# Editing a nanobody against a Marinobacter bacteriophage CI repressor-like protein

Target, the bacteriophage CI repressor-like protein from Marinobacter: MNSMSSEVDTVLSRMKKIFGVERDADLARALAISPQTLSSWRQRAAVPYALCAECAKTKGASLDWLLYGEGHMMRDKSASPATFNPNATGEDSVIRMQIYEILESLPHEDLEDILSEAAHRQRLRALEHRFETLQAQFFDNQESEGSMPSKKTA

Starting nanobody binder, numbered sequentially along the chain: EVQLVESGGGLVQPGGSLTLSCAASGSIVLILKMAWYRQAPGKKRELVAEIGFLGEIKYMDSVKGRFTISRDNAKNSVYLQMNSLRAEDTAVYYCAAFLLGDDPRSTFHWGQGTLVTVSS

The two are predicted to dock like this:
């Protein structure tokens, strides 16, 4: 086996740890695929990235550990939102890959519609953030002045 | 080539029930997720329900408690049991599948849609 086969072998070995099994046959059963499918992945040196991401998400495992051996095997539930970056998580990576593959199969006019919707959504989120910031500043000024009850206030 | 074929749509009265079915065929190693989307006239296509191969299920809020998604892995099929149907459930319902083929690349597929009309 070459270095590419070693990469897929290592990923499959970590997959077995996530499912608590030791043999390829048991992993194949847990994934509801044939043992020949696992053998085929090894022969092609092909890492099943989408499957890995789905399994890691479902089992609460780290995708970085599963794919690259980096960090801890399981995601730390106490890992704060401050260390959690949605763009850096395996869940976002799966979603991005799914979107990318869908986009490759779509005609040009659908791609333009999707781009327009994505840009619109991005703009709306930016506006919502600005409104929330301005709203907080307005309420702070209103509270500091001490308003009369007969007028609209906060 | 992978094909998704929906069935079970039709005309039903408010409060009625329908079961949608979707069967996937072709060169499929594993279906990672199957889902139902719907699109009403003049509206965007929206996710109704999805089910993953490890059993995770998600519903849109407006159908939760009324619709039930299930899958039969042996038949590569997904089902949507729709109860307590309302006029706002009227739409074309599309089956979708995210799956692995022979070389473990993933692909995303849509069915042709099946019309559900809720009307007296």
């Amino acid at each position: 086996m070459n270095s590419m086969s070693s990469e897929v072998d290592t990923v499959l070995s970590r997959m077995k740890k996530i499912f608590g099994v030791e043999r390829d046959a048991d992993l194949a059963r847990a994934l509801a695929i044939s043992p020949q499918t696992l053998s085929s992945w090894r022969q092609r040196a092909a890492v099943p990235y989408a499957l890995c991401a789905e399994c890691a998400k479902t089992k609460g495992a780290s995708l970085d550990w599963l794919l690259y051996g980096e960090g801890h095997m399981m995601r730390d539930k106490s890992a704060s939102p401050a260390t959690f970056n949605p763009n850096a998580t395996g869940e976002d990576s799966v979603i991005r890959m799914q979107i990318y593959e869908i986009l490759e199969s779509l005609p040009h006019e659908d791609l333009e519609d999707i781009l327009s919707e994505a840009a619109h959504r991005q703009r709306l989120r930016a506006l919502e953030h600005r409104f929330e910031t301005l709203q907080a500043q307005f309420f702070d000024n209103q509270e500091s002045e001490g308003s009369m009850p007969s007028k609209k206030t906060a | 080539e992978v094909q998704l074929v929906e069935s079970g749509g039709g005309l039903v009265q408010p409060g009625g029930s329908l079961t949608l079915s979707c069967a996937a065929s072709g060169s499929i190693v594993l279906i990672l997720k199957m889902a139902w989307y719907r699109q009403a006239p003049g509206k965007k296509r929206e996710l109704v329900a999805e089910i993953g191969f490890l059993g995770e299920i998600k519903y849109m809020d407006s159908v939760k408690g009324r619709f039930t998604i299930s899958r039969d892995n042996a038949k590569n099929s997904v089902y949507l049991q729709m109860n307590s149907l309302r006029a706002e459930d009227t739409a074309v319902y599309y089956c979708a599948a995210f799956l692995l083929g022979d070389d473990p690349r993933s692909t995303f597929h849509w069915g042709q849609g099946t019309l559900v009309t809720v009307s007296s």

All structures and binding effects described here are computed, and none is measured.

## p.Phe98Tyr and p.Ser106Lys

This pair is predicted to be very unfavorable for binding. In the starting design, our first reference, CDR3 residue Phe98 rests on target Ala50 and Gln98, while binder Ser106 grazes target Ala50 and Glu101. With an added hydroxyl and a long cationic side chain, the variant has no reliable placement, so neither edit can be singled out. Both are dropped.

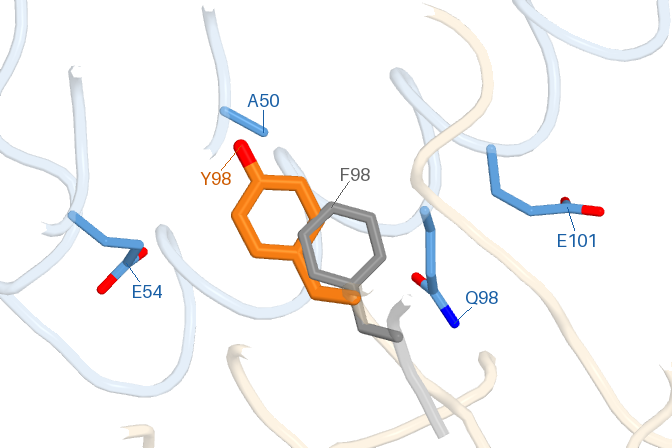
The p.Phe98Tyr site, with the old side chain gray, the new one orange, and target Ala50, Glu54, Gln98 and Glu101 blue. Dashes in these pictures mark polar contacts in a single prediction; only those that persist from model to model count as bonds in the text.

## p.Pro104Ala

In this model, p.Pro104Ala appears to leave the binder better at binding the target. Alanine keeps this CDR3 position against target Trp41, Ala46 and Pro48, but the pose shifts. Binder Leu100 reaches target Pro48, and binder Gly101 and Asp102 gain backbone hydrogen bonds to target Trp41 and Ser40, respectively. Removing proline's ring may let the loop settle more closely. This variant becomes the reference.

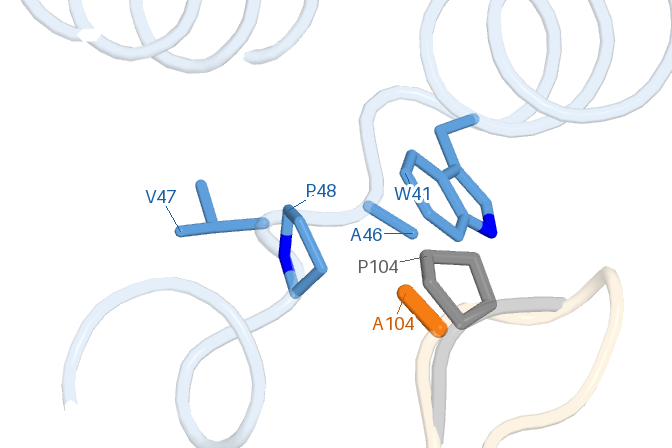
The p.Pro104Ala site with target Trp41, Ala46, Val47 and Pro48.

## p.Gly101Val and p.Asp102His

Here the pair lowers predicted binding. Both CDR3 positions lose their backbone hydrogen bonds: valine finds no lasting contact, and histidine only brushes target Trp41. The binder moves, and its Phe53, Leu54 and Leu100 each lose some packing. Either edit could be distorting the loop, and neither is kept.

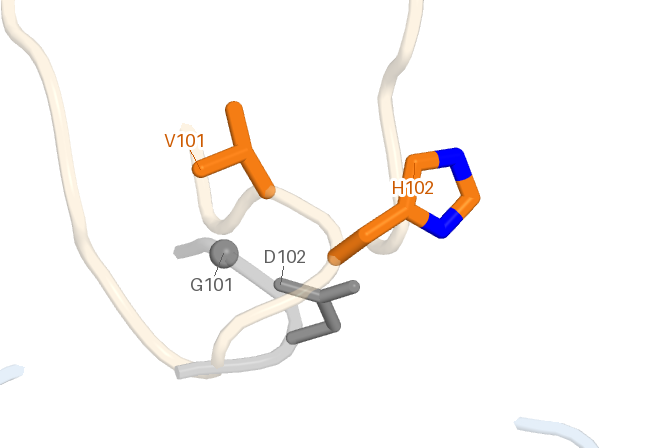
The p.Gly101Val and p.Asp102His sites, with the old binder laid onto the new pose.

## p.Ala104Leu

The p.Ala104Leu variant is expected to bind much more weakly than the reference. Leucine still meets target Trp41 and Ala46 but loses Pro48, and in the shifted pose binder Leu100 leaves target Trp41, Pro48 and Leu51. The larger side chain probably props CDR3 away from the surface. Alanine stays.

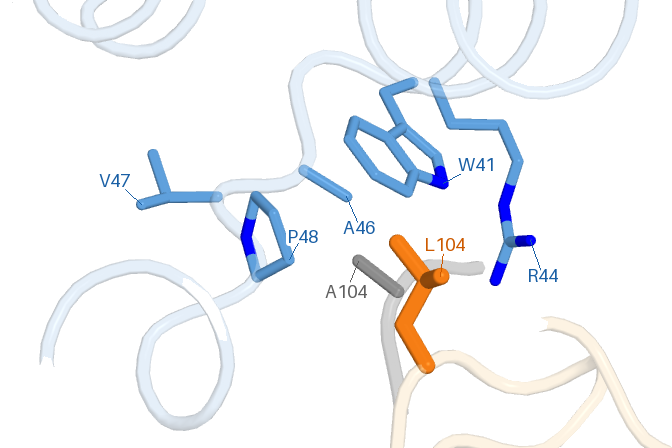
The p.Ala104Leu site with target Trp41, Arg44, Ala46, Val47 and Pro48.

## p.Glu56Asp and p.Gly101Tyr

Together these edits are computed to be favorable for binding. In CDR2, the shorter Asp56 remains near the like charge of target Glu54. In CDR3, Tyr101 trades the backbone hydrogen bond to target Trp41 for a glancing contact. Binder Val29 gains packing against target Ile33, while binder Leu100 loses target Pro48. These mixed changes do not clearly explain the gain. Both edits enter the reference.

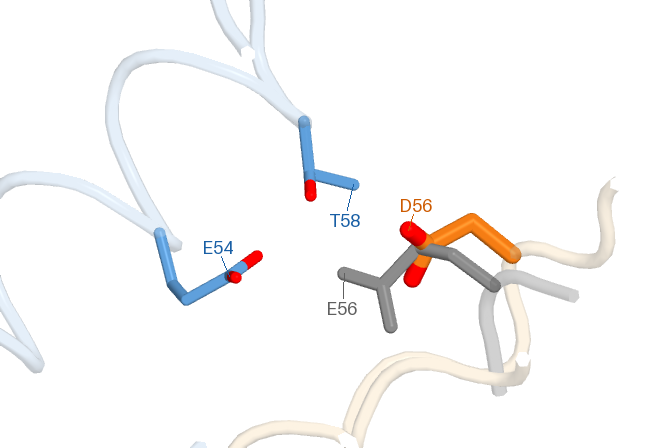
The p.Glu56Asp site with target Glu54 and Thr58.

## p.Tyr101Ile

In this model, p.Tyr101Ile appears to leave the binder far worse at binding the target. Tyrosine only skims target Trp41, yet isoleucine yields no dependable pose. Like the valine tried earlier, isoleucine branches next to the backbone, which may restrict a loop shape that glycine and tyrosine allow. Tyrosine is retained.

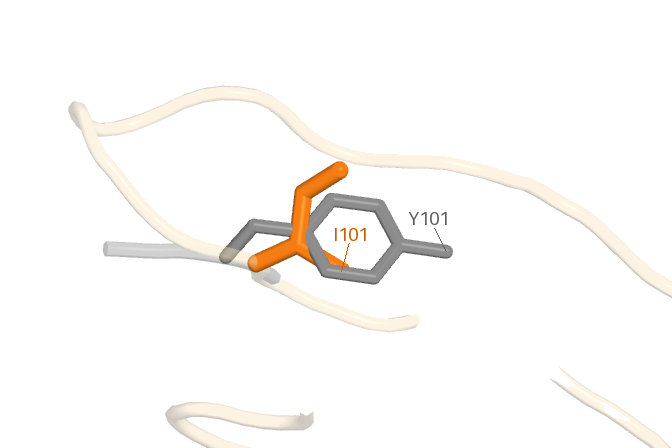
The p.Tyr101Ile site, with the variant laid onto the earlier design's pose.

## p.Val29His

Here p.Val29His sharply lowers predicted binding. This CDR1 valine lies against target Ile33 and Thr37. Histidine keeps the threonine contact and adds a hydrogen bond there, but loses the isoleucine, and binder Asp102 loses its salt bridge to target Arg44. The new polar bond apparently cannot repay those losses, so valine stays.

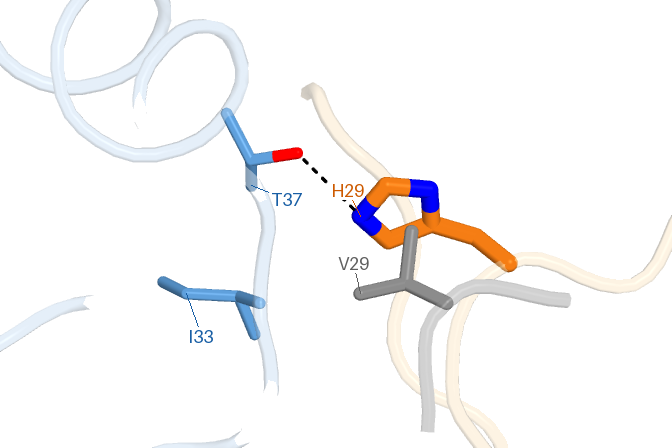
The p.Val29His site with target Ile33 and Thr37.

## p.Leu32Val and p.Asp103Glu

This variant is expected to bind far more weakly than the reference. Beforehand, CDR1 Leu32 covers target Ala50 and Leu51, and CDR3 Asp103 leans on target Arg44. Afterward, the binder cannot be placed with confidence. Both edits preserve chemical class, which suggests that length or shape matters at one or both sites. Neither is kept.

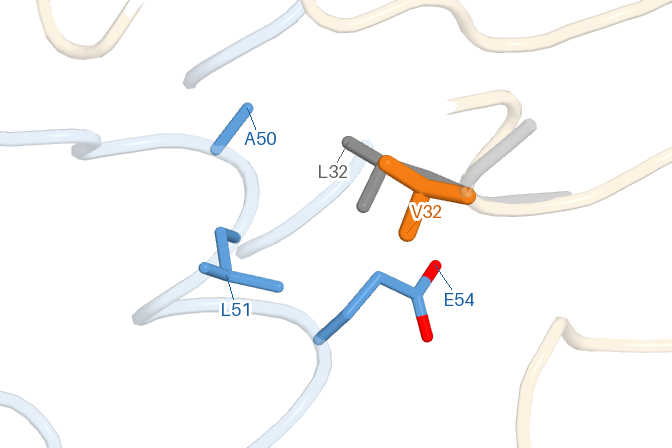
The p.Leu32Val site, overlaid on the earlier pose, with target Ala50, Leu51 and Glu54.

## p.Ala104Gly

The edit is predicted to be strongly unfavorable for binding. Alanine's packing against target Trp41, Ala46 and Pro48 gives way to faint contacts with target Trp41, Val47 and Pro48 in a shifted pose. Glycine removes the methyl group and loosens the backbone. Taken with the leucine result, this suggests a small niche that needs filling without crowding. Alanine remains.

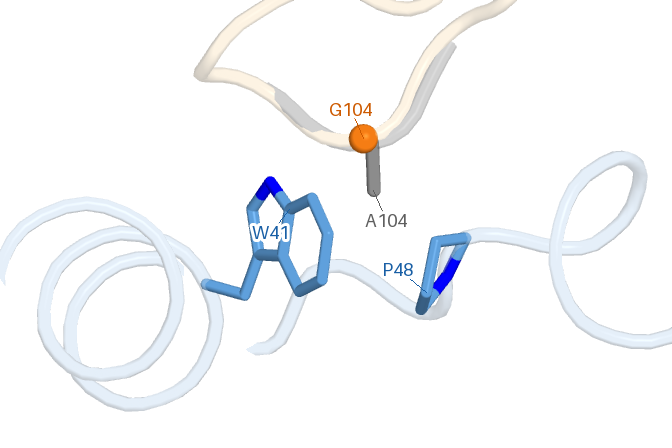
The p.Ala104Gly site with target Trp41 and Pro48, the old binder laid onto the new pose.

## p.Ser106Tyr

In this model, p.Ser106Tyr appears to leave the binder worse at binding the target. The CDR3 serine lightly touches target Ala50 and Glu101. Tyrosine packs against that alanine, and binder Tyr101 gains a backbone hydrogen bond to target Trp41. These gains do not explain the decline, although the accompanying pose shift may reflect crowding. The edit is dropped.

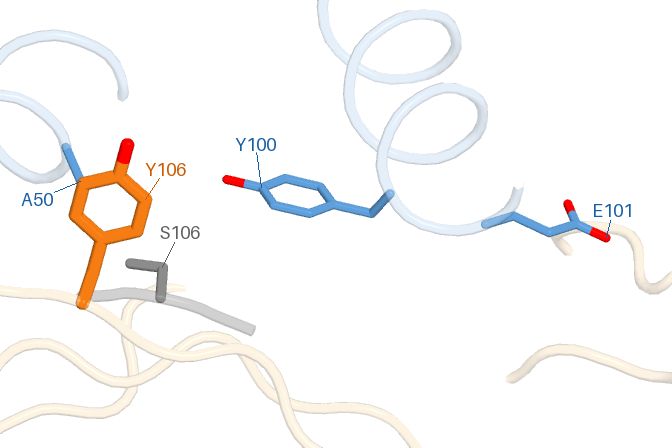
The p.Ser106Tyr site with target Ala50, Tyr100 and Glu101.

## p.Ser106Lys

Here p.Ser106Lys greatly lowers predicted binding. Lysine could in principle pair with nearby target Glu101, but no credible pose emerges. As with tyrosine, size may be the obstacle. This edit could also account for the first variant's result, though the reference differs. Serine stays.

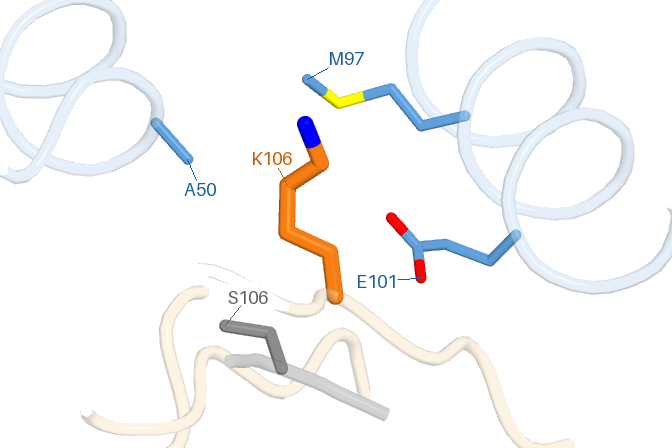
The p.Ser106Lys site with target Ala50, Met97 and Glu101.

## p.Leu54Val and p.Lys58Ala

This CDR2 variant is expected to bind more weakly than the reference. Binder Leu54 sits against target Phe19 and Thr58, whereas valine only grazes target Ala30 and Thr58 as the pose shifts. Binder position 58 has no persistent contact either way. Lost hydrophobic reach is the likelier cause, but the edits are not separated. Both are discarded.

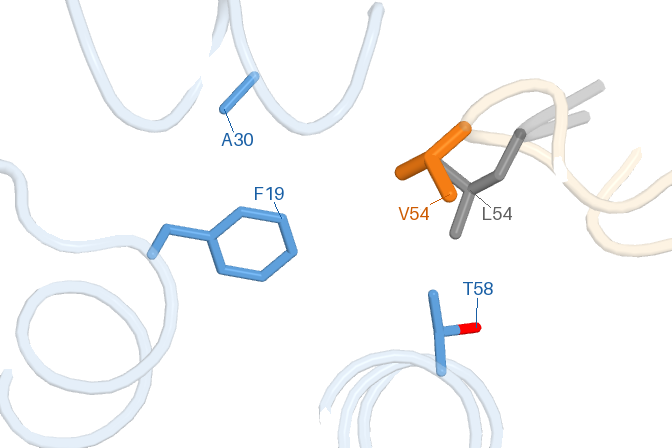
The p.Leu54Val site with target Phe19, Ala30 and Thr58.

## p.Phe53Ile and p.Phe98His

This pair is computed to be highly unfavorable for binding. In the reference, CDR2 Phe53 nestles among target Leu31, Leu51, Glu54 and Cys55, and CDR3 Phe98 covers target Ala50 and Gln98. The variant has no trustworthy pose. One or both sites may need a broad, nonpolar ring, and both phenylalanines stay.

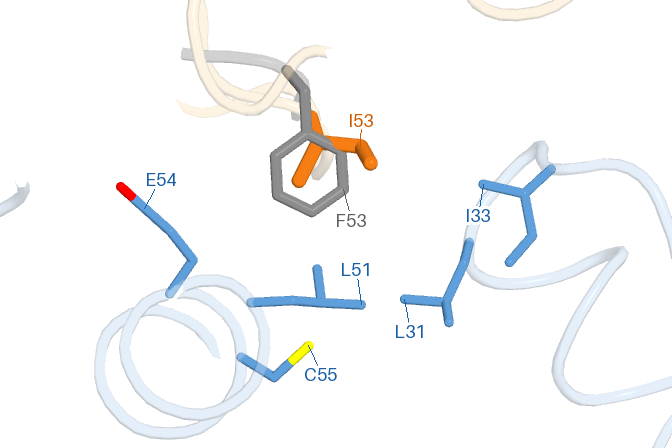
The p.Phe53Ile site with target Leu31, Ile33, Leu51, Glu54 and Cys55.

## p.Val29Thr and p.Leu30Asp

In this model, these CDR1 edits appear to leave the binder much worse at binding the target. Binder Thr29 loses target Ile33 and scarcely reaches Thr37. Binder Asp30 keeps leucine's contact with target Ile33 and adds hydrogen bonds to target Ser34 and Thr37. The pose shifts, and a backbone hydrogen bond to target Trp41 passes from binder Asp102 to Tyr101. Stripping water from the new polar groups may cost more than their bonds return. Neither edit is kept.

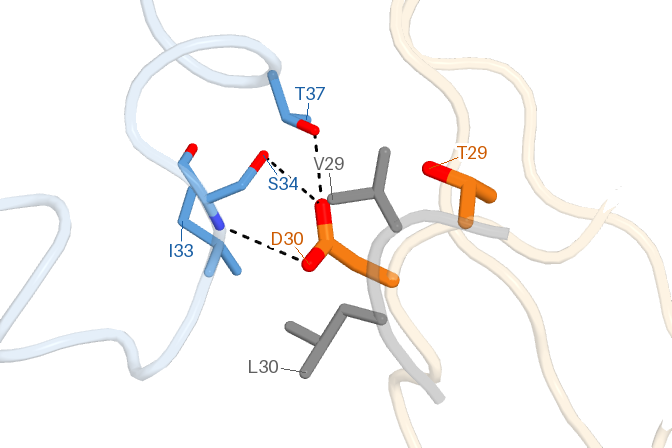
The p.Val29Thr and p.Leu30Asp sites with target Ile33, Ser34 and Thr37, the old binder laid onto the new pose.

## p.Lys33Tyr and p.Arg105Glu

Here the pair steeply lowers predicted binding. CDR1 Lys33 forms a salt bridge with target Glu54, despite nearby target Lys57. Tyrosine instead meets target Val94 and Met97 in an altered pose. In CDR3, reversing the charge at position 105 removes a faint contact with target Glu101. Lost charge complementarity is a plausible cause, and both edits are dropped.

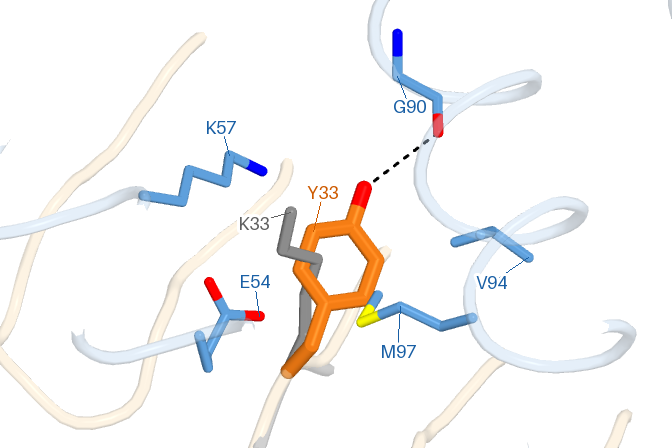
The p.Lys33Tyr site with target Glu54, Lys57, Val94 and Met97, the old binder laid onto the new pose.

## p.Lys58Asn and p.Leu99Val

This variant is expected to bind more strongly than the reference. Neither CDR2 position 58 nor CDR3 position 99 holds a stable target contact before or after, so contacts do not explain the gain. An indirect effect on charge or loop shape is possible. Both edits join the reference.

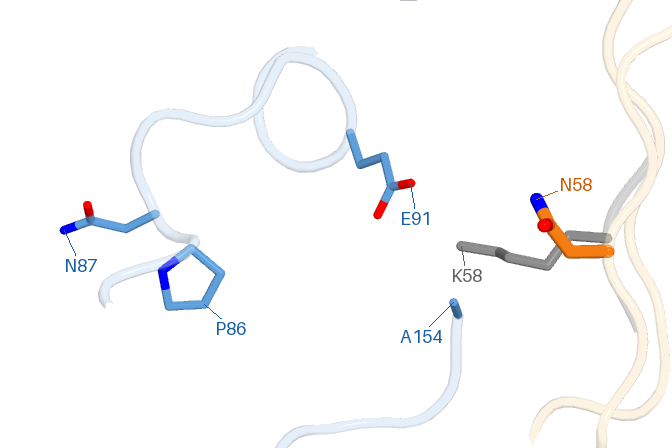
The p.Lys58Asn site with target Pro86, Asn87, Glu91 and Ala154.

## p.Leu100Phe and p.Ala104Arg

These CDR3 edits are predicted to be very unfavorable for binding. Binder Leu100 fits against target Trp41 and Leu51, and binder Ala104 against target Trp41, Ala46 and Pro48. Enlarging both leaves no reliable pose. Arginine probably overfills the niche, as leucine seems to, though phenylalanine may contribute. The reference is unchanged.

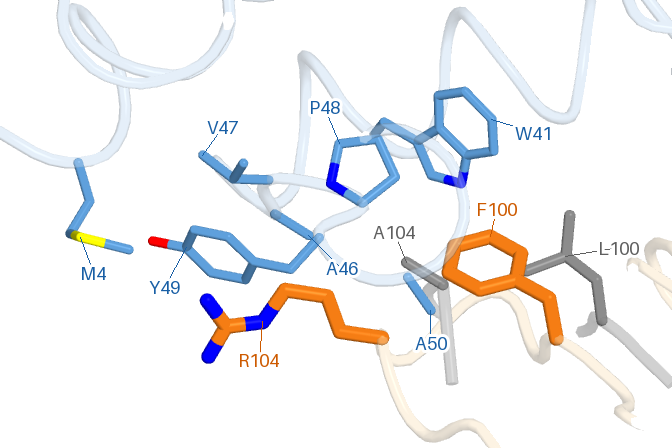
The p.Leu100Phe and p.Ala104Arg sites with target residues including Trp41, Ala46, Pro48 and Ala50.

## The final design

The best design overall carries p.Glu56Asp, p.Lys58Asn, p.Leu99Val, p.Gly101Tyr and p.Pro104Ala. It is predicted to bind far better than the start, with moderate confidence in the modelled interface.

Final sequence: EVQLVESGGGLVQPGGSLTLSCAASGSIVLILKMAWYRQAPGKKRELVAEIGFLGDINYMDSVKGRFTISRDNAKNSVYLQMNSLRAEDTAVYYCAAFVLYDDARSTFHWGQGTLVTVSS

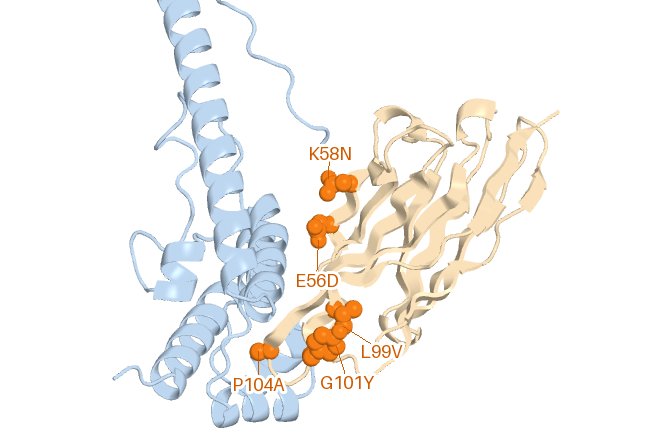
The final complex, with the target pale blue, the binder pale orange and side chains that differ from the start as orange spheres.

## What this target wants from a binder

The predictions favor a closely fitted, largely hydrophobic surface. In CDR1, that means nonpolar Val29 and Leu30 on target Ile33, and Leu32 on target Ala50 and Leu51. In CDR2, aromatic Phe53 covers target Leu31, Leu51 and Cys55, while binder Leu54 reaches target Phe19. In CDR3, Phe98 meets target Ala50 and Gln98, and binder Leu100 spans target Trp41 and Leu51. Many of these preferences rest on paired edits. The clearest is at binder position 104, where alanine outperforms proline, glycine and leucine.

The favored design also has salt bridges from binder Lys33, Asp56 and Asp102 to target Glu54, Lys57 and Arg44, respectively, plus backbone hydrogen bonds from binder Asp102 to target Ser40 and Trp41.

On the binder, the predictions argue against bulk at 104 or 106, branching next to the backbone at 101, and shortening the leucines at 32 and 54. They also disfavor trading CDR1's nonpolar packing for polar side chains, even when those add hydrogen bonds.